The target was a YceD family protein from Thermithiobacillus.

Target sequence: MLKTDAKWLDLRQIGERQETLAGQVSTAAMHRLRTVLTQVPPVVEVDLRLRREQAVVVAGGEIRLDGGIQCQRCLGDMPLLLVAPVHSGITASETLIGRMDESLEPVLVEGDRLELSAWVEDEILLSLPIAPMCTAWTGGVCPVSGIEPAVPAT

Starting minibinder: DKELEKILKEIFNSEDVEEKTKLFIEVLLKRLKDSKGNNRYTIERVYSFLEQYGEYMKIEEERKQ

Here is the predicted structure of the unmutated complex.
Amino acid sequence: MLKTDAKWLDLRQIGERQETLAGQVSTAAMHRLRTVLTQVPPVVEVDLRLRREQAVVVAGGEIRLDGGIQCQRCLGDMPLLLVAPVHSGITASETLIGRMDESLEPVLVEGDRLELSAWVEDEILLSLPIAPMCTAWTGGVCPVSGIEPAVPAT
Amino acid sequence: DKELEKILKEIFNSEDVEEKTKLFIEVLLKRLKDSKGNNRYTIERVYSFLEQYGEYMKIEEERKQ
């Protein structure tokens, strides 16, 4: 079992036998998330399986975040229940990037380790809705913010 | 591919682009560079972003009116 409180994921320690990275990862170092969310939870949940296929570490699973984000329609805070899927091929080899299985998103690293919190943060950022909107508003006053939005519900 | 990188960079450098959009583009550009612009999964993320960004811009335009 890989540790969710480690600063570095050491790729050399991941062999052909599947390893699990499951549990809570602290958001304390995730400064980019703090600039984009209205509520950043103290932890995010990860459930990832990692194994080496030759010189590529294949990571699959999901990251879950329960936080808050600004609604683009009413500009009020709304809950964000995010599930970020992970389908990564992690490697230091630029040559393997072009030969990697098409179901994997390449992640190129320098050396033999990956900063865990930064990688998790990247996956979350890539899964964020760009135009999040609360689904409860049907016209008139928004039930989430109590504001009459300038942009009508469609 | 190089056209997608160009489009993303143009959005990144535009006036009034929000910080969340800049951060998203930074991560996405890194993934495009890592994949040499050839990974279908990464390309689909770019198209999904462009569609969402178009909707965001539509909402912002309507709000200013």

Every structure and binding outcome here was computed from models of the two proteins together, rather than measured.

Predicted engagement of the target by the E19Y+V27L+N39F+F49L variant waned sharply, so the starting design remained the incumbent. There, the binder's Val27 rested on target Asp122 and Leu126, Asn39 hydrogen-bonded to the backbone of target Leu104, and Phe49 lay against target Ile130, while Glu19 had no regular partner. The variant could not be placed reliably on the target, leaving the responsible mutation unknown.

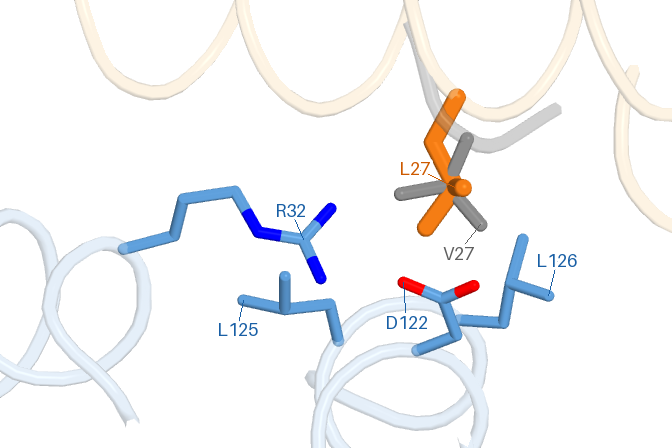
V27L beside target Arg32, Asp122, Leu125 and Leu126, with the old side chain gray, the new one orange and the target's residues blue. Here and below, any dashes link polar atoms that lie close in one sampled model; some don't hold up in repeat predictions, and the text doesn't count them.

Modeled affinity following I25T was about the same as the incumbent's, and the mutation was not kept. Neither isoleucine nor threonine at this spot on the binder's second helix made lasting contact with the target, which probably explains the indifference to a smaller, more polar side chain.

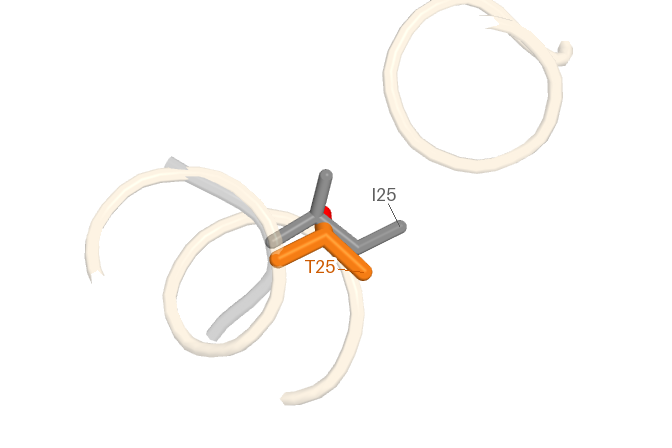
I25T, with no target residue near enough to draw.

Relative to the incumbent, E19L hardly altered the predicted association and was left behind. Leucine reached target Thr35, where glutamate had made no stable contact. Other contacts slipped, including the hydrogen bond from binder Glu60 to target Gln72, so gains and losses may have canceled.

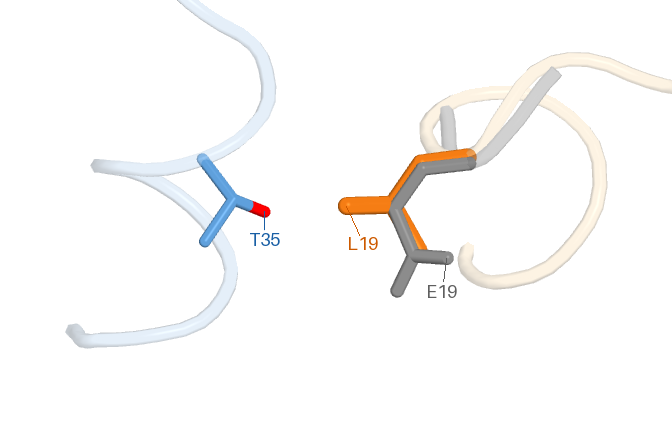
E19L next to target Thr35.

The computed effect of L28N+R45H on binding was strongly unfavorable, and the incumbent stood. The binder's Leu28 and Arg45 had both leaned on target Leu126, and Arg45 had formed salt bridges with target Glu105 and Glu123. No dependable complex emerged. Asparagine is a polar substitute for a greasy contact, and histidine is short and mostly uncharged, so either could have hurt.

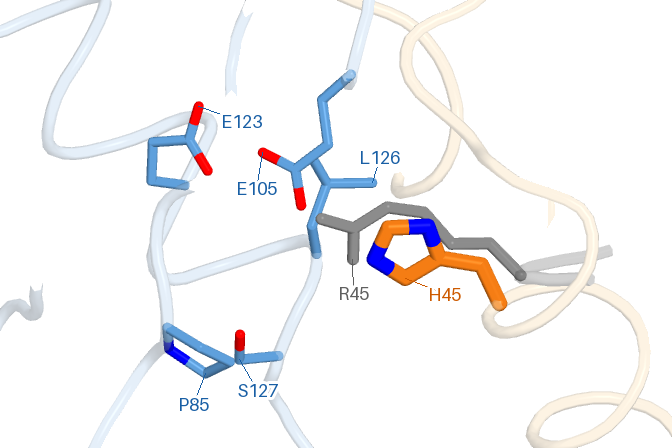
R45H with target Glu105, Glu123 and Leu126 among the nearby residues.

With N39T installed, the design was predicted to be a roughly equivalent binder, and Asn39 stayed. Threonine kept the contact with target Pro106 but gave up the hydrogen bond to the backbone of target Leu104. That bond appeared to be dispensable.

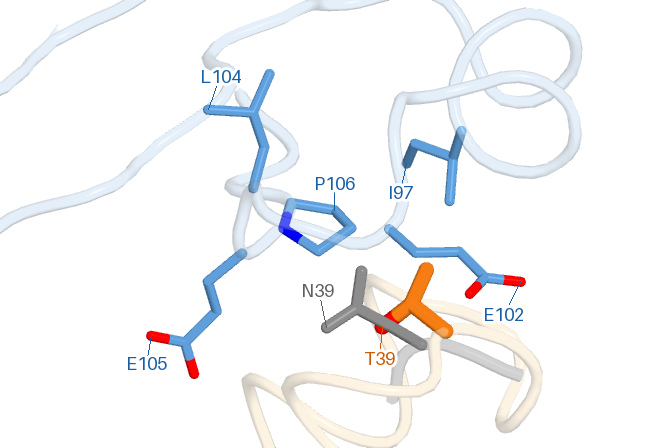
N39T near target Leu104, Glu105 and Pro106.

With L28F+D34L+F49M+R63F, predicted binding weakened, and the set was dropped. The binder's Phe28 and Met49 still met target Leu126 and Ile130, respectively. Leu34 traded a hydrogen bond to the backbone of target Leu108 for wider contact across Ile97 and Pro106 through Leu108. Phe63 lost arginine's hydrogen bonds to the backbone of target Gln72 and Arg73, along with its contact with Leu75. The added nonpolar contact may not have repaid the polar losses, though no mutation was tested alone.

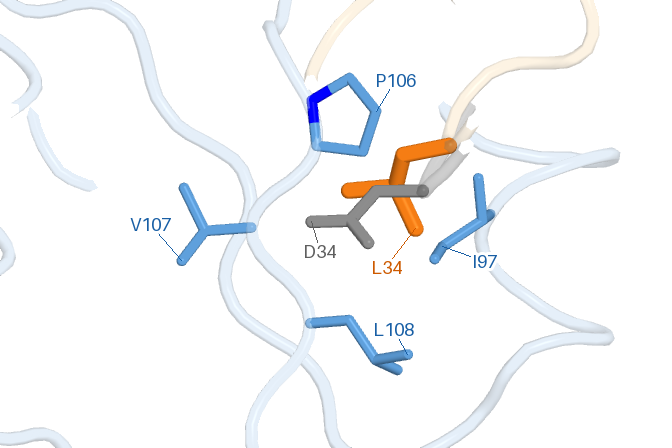
D34L against target Ile97, Pro106, Val107 and Leu108.

Predicted engagement by the E19I+T21S variant intensified, making it the new incumbent. On the binder's second helix, Ile19 settled against target Val36, and Ser21 grazed target Ile130, where neither original residue had held a contact. The hydrophobic pairing with Val36 was a plausible source of the gain, but serine's share could not be separated. Leucine at 19 had reached Thr35 to no net benefit, so being nonpolar was apparently not enough.

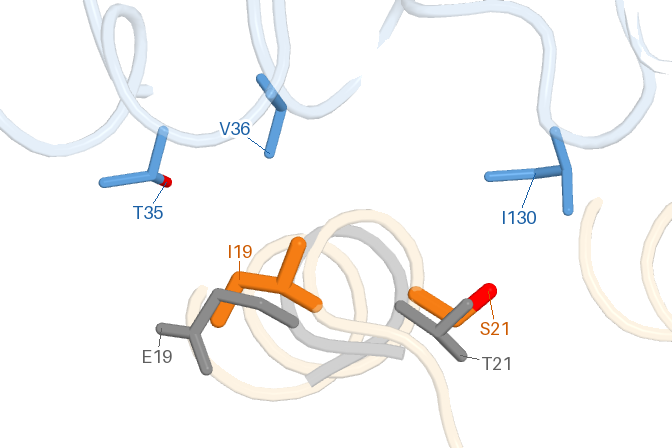
E19I+T21S with target Thr35, Val36 and Ile130.

Modeled affinity following R31Y fell far below the incumbent's, and arginine was retained. From the binder's second helix, Arg31 had formed salt bridges with target Glu105 and Glu123 while lying against Leu126. Tyrosine offers bulk but no positive charge, and the variant found no convincing position on the target. This lone mutation suggested that the acidic patch depended on a long, cationic partner here.

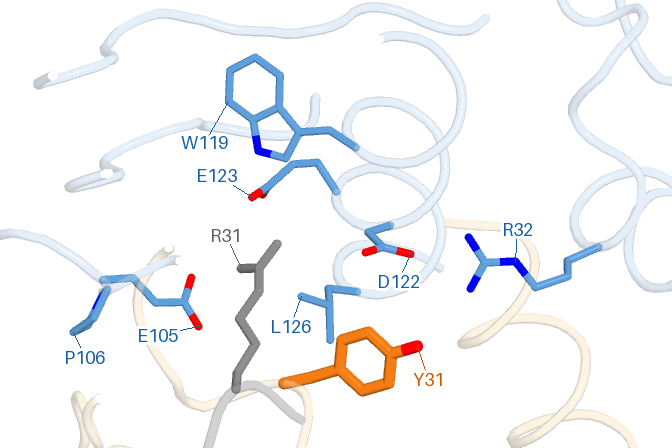
R31Y overlaid on the earlier design's pose, near target Glu105, Glu123 and Leu126.

Relative to the incumbent, F49T+E55D greatly weakened the predicted association and was discarded. On the binder's third helix, Phe49 had covered target Ile130, whereas Glu55 only brushed target Ala131. The modeled complex became too uncertain to read. Losing the large hydrophobic ring seemed the likelier cause, although both new residues are also poorer helix formers.

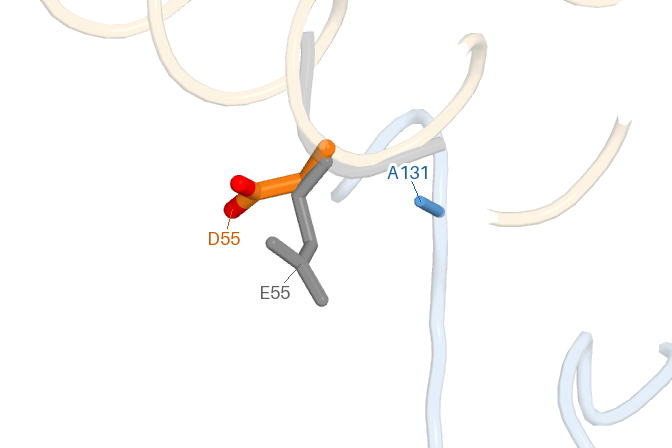
E55D beside target Ala131.

The computed effect of F24W+L28S+Q52Y+R63V was heavily unfavorable, and none of it was carried forward. The binder's Phe24 had nestled among target Leu125, Leu126 and Ile130, with Leu28 also on Leu126. Binder Gln52 and Arg63 had hydrogen-bonded to the target backbone at Ile130 and Gln72, respectively. With no trustworthy complex to inspect, crowding by tryptophan, a gap left by serine and lost hydrogen bonds all remained possible explanations.

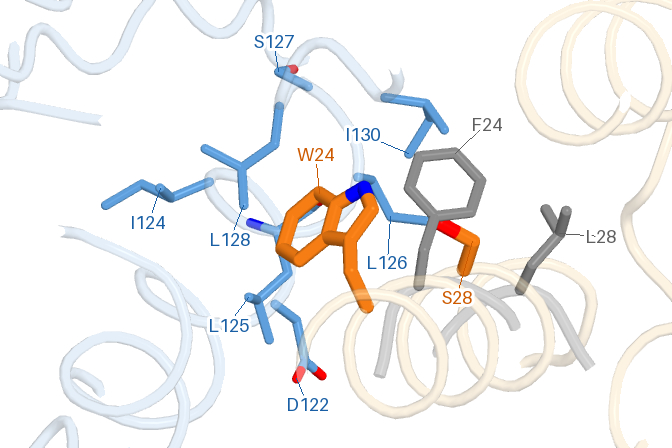
F24W+L28S superimposed on the earlier design's pose, near target Leu125, Leu126 and Ile130.

With R31L+Y53F installed, the design was predicted to be a far inferior binder, and the incumbent held. Binder Tyr53 had only skimmed target Ile130, but leucine at 31 could not replace the salt bridges to target Glu105 and Glu123. Again the model gave no reliable arrangement. Phe53 could not be cleared of blame, yet the result matched R31Y and pointed to the missing charge.

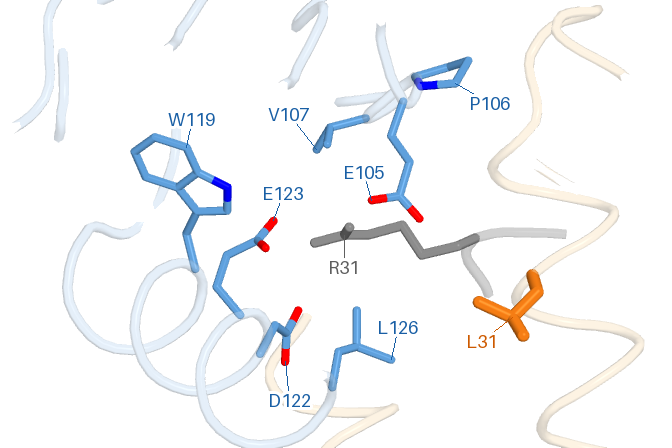
R31L laid over the earlier design's pose, with target Glu105, Glu123 and Leu126 nearby.

With E18K, predicted binding weakened, so glutamate stayed. Glu18, in a binder loop, had made only glancing contact with target Ile130, and lysine held none. Neighboring Ile19 also lost target Val36. The charge reversal may have unsettled the start of the second helix, but the contacts offered little explanation.

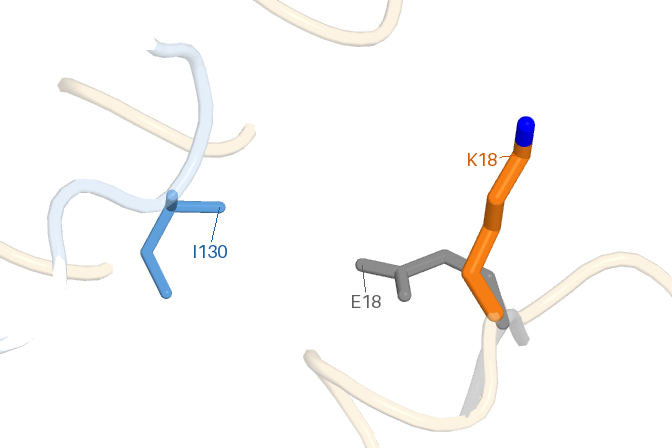
E18K near target Ile130.

Predicted engagement by the I59S variant waned steeply, and it was set aside. Ile59, on the binder's third helix, had pressed against target Gln72 and Met133, whereas serine scarcely reached Gln72 and Val151. Binder Arg63 also lost its hydrogen bond to the Gln72 backbone, and Ile19 left target Val36. A substantial nonpolar side chain at 59 seemed to anchor this end of the helix.

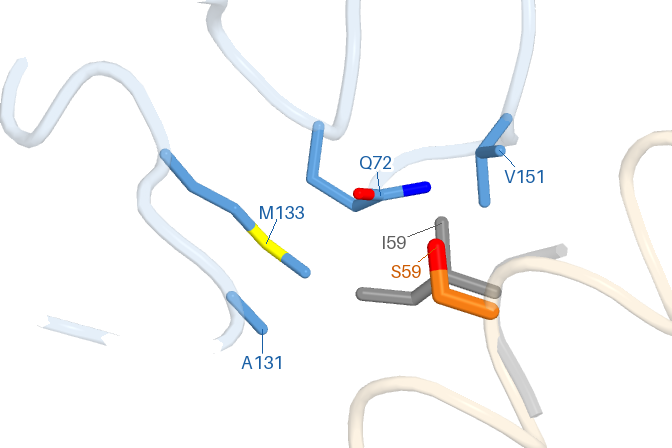
I59S among target Gln72, Ala131, Met133 and Val151.

Modeled affinity following L23P+E60D decreased greatly, leaving the incumbent in place. The binder's Pro23 touched target Val36 and Leu125 as well as leucine's partner Arg32, but proline disrupts a helix's backbone hydrogen bonding. Distortion could explain why binder Ile19, Lys20 and Asp34 all lost interactions. The shorter Asp60 missed target Gln72, although that bond had also vanished with E19L at no net cost, making proline the stronger suspect.

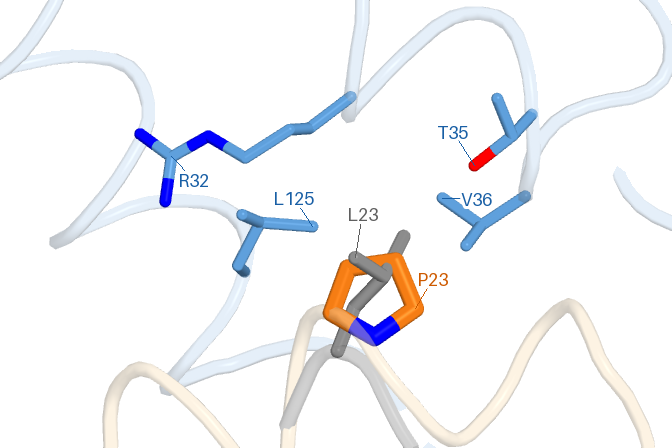
L23P with target Arg32, Thr35, Val36 and Leu125.

Relative to the incumbent, I25A+D34E+E60Y+E62A severely weakened the predicted association and was not adopted. The binder's Glu34 still touched target Leu108 but no longer hydrogen-bonded to its backbone, and Tyr60 lost target Gln72. Ala62 kept target Val151, while Ala25 stayed out of contact. Binder Ile19 and Ile59 also slipped off target Val36 and Gln72, respectively. The losses were scattered, and no single one accounted for the size of the drop.

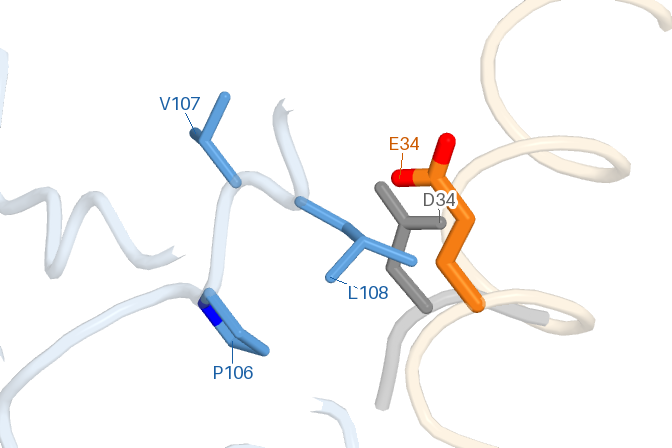
D34E alongside target Pro106, Val107 and Leu108.

The computed effect of K30R+Y41R+R45K+M57L was favorable, and this variant became the incumbent. Binder Lys30 had barely reached target Leu108, whereas Arg30 formed a salt bridge with target Asp122, despite approaching the like-charged target Arg32. Arg41 kept tyrosine's contacts with target His87 and Glu105 and brought positive charge to an acidic area. Lys45 preserved the salt bridge to Glu105 but gave up Glu123 and Leu126, and binder Thr42 lost its hydrogen bond to Glu105. Position 57 remained off the interface. Better charge matching was a reasonable explanation, though the credit belonged to the whole set.

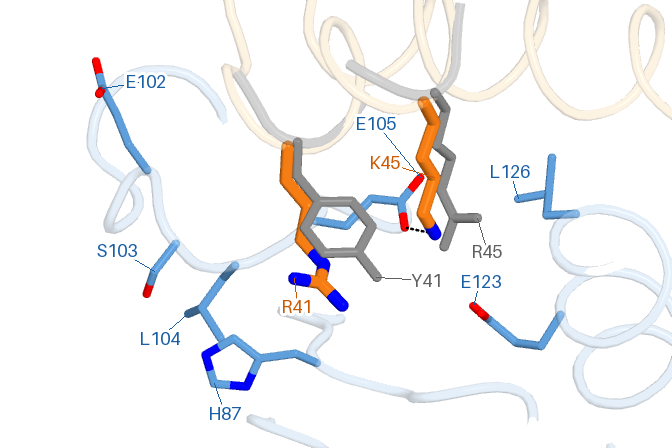
Y41R+R45K near target His87, Glu102, Glu105 and Glu123.

With Y56L installed, the design was predicted to be a superior binder and took over as incumbent. On the binder's third helix, leucine kept tyrosine's contact with target Gln72 and added Ile130, suggesting that a compact aliphatic side chain fitted better between them. Farther away, the binder's loop residues Lys36 and Asn38 gained contacts with target Ile97, while a few others faded, including the hydrogen bond from binder Lys20 to Gln72. Some of the benefit may thus have come from the binder settling differently.

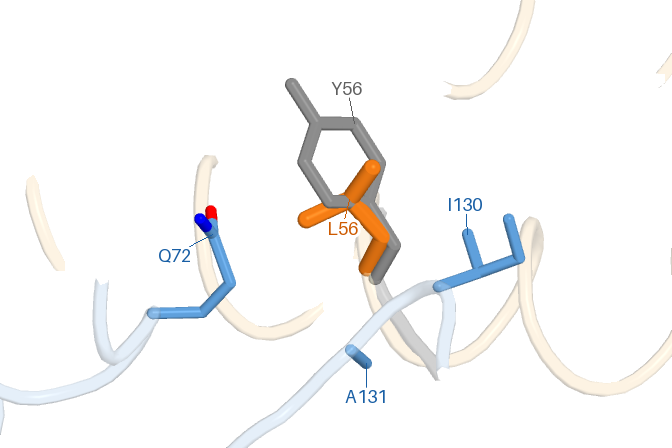
Y56L with target Gln72, Ile130 and Ala131.

With V27L+N38L+F49L+E62P, predicted binding weakened drastically, and the incumbent was kept. The binder's Asn38 had hydrogen-bonded to the backbone of target Ile97 and Met100, which a leucine side chain cannot do. Proline put a helix breaker where Glu62 had met target Val151. V27L and F49L again altered the contacts with target Leu126 and Ile130, and again no credible complex resulted. Their recurrence was suspicious, but neither was ever tested alone.

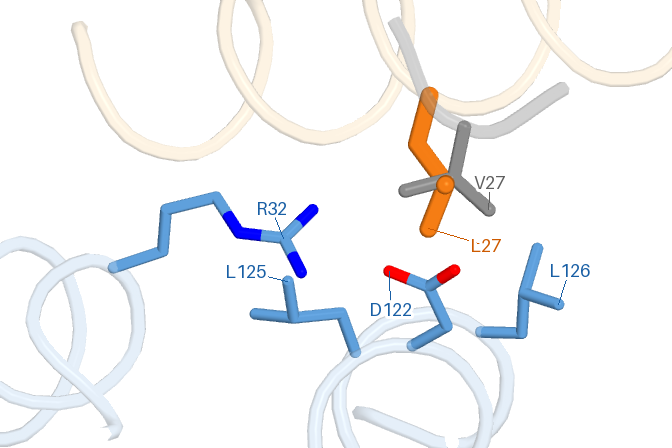
V27L amid target Arg32, Asp122, Leu125 and Leu126.

The best design overall was the Y56L variant, carrying E19I+T21S+K30R+Y41R+R45K+Y56L+M57L. It was predicted to bind far better than the starting design, and its interface was modeled with confidence.

Final minibinder: DKELEKILKEIFNSEDVEIKSKLFIEVLLRRLKDSKGNNRRTIEKVYSFLEQYGELLKIEEERKQ

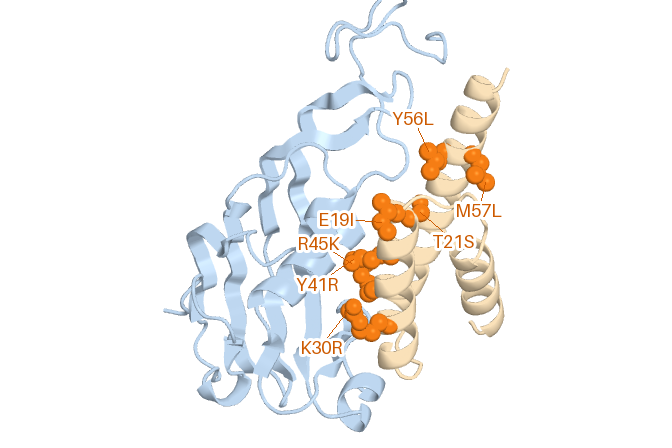
The whole final complex, with the target pale blue, the binder pale orange and side chains that differ from the start as orange spheres.

The predictions favored a hydrophobic center, with binder Leu23, Phe24, Val27, Leu28 and Phe49 covering target Leu125, Leu126 and Ile130. Aliphatic side chains extended it: Ile19 on target Thr35 and Val36, Leu56 between target Gln72 and Ile130, and Ile59 on target Gln72 and Met133. Single mutations supported the choices at 56 and 59 most directly.

Beside that center, the models favored positive charge facing the target's acidic residues, above all binder Arg31 for Glu105 and Glu123. Arg30 paired with target Asp122, and Arg41 and Lys45 faced target Glu105. Binder Asn38, Gln52 and Arg63 supplied polar side chains where the target offered backbone hydrogen bonds, while positions 25 and 39 tolerated threonine.

The predictions argued against removing the charge at binder position 31, shrinking Ile59 to serine, or putting lysine at 18. More tentatively, because these mutations came in groups, they disfavored replacing Phe49, making position 28 polar, and placing proline in the helices that faced the target.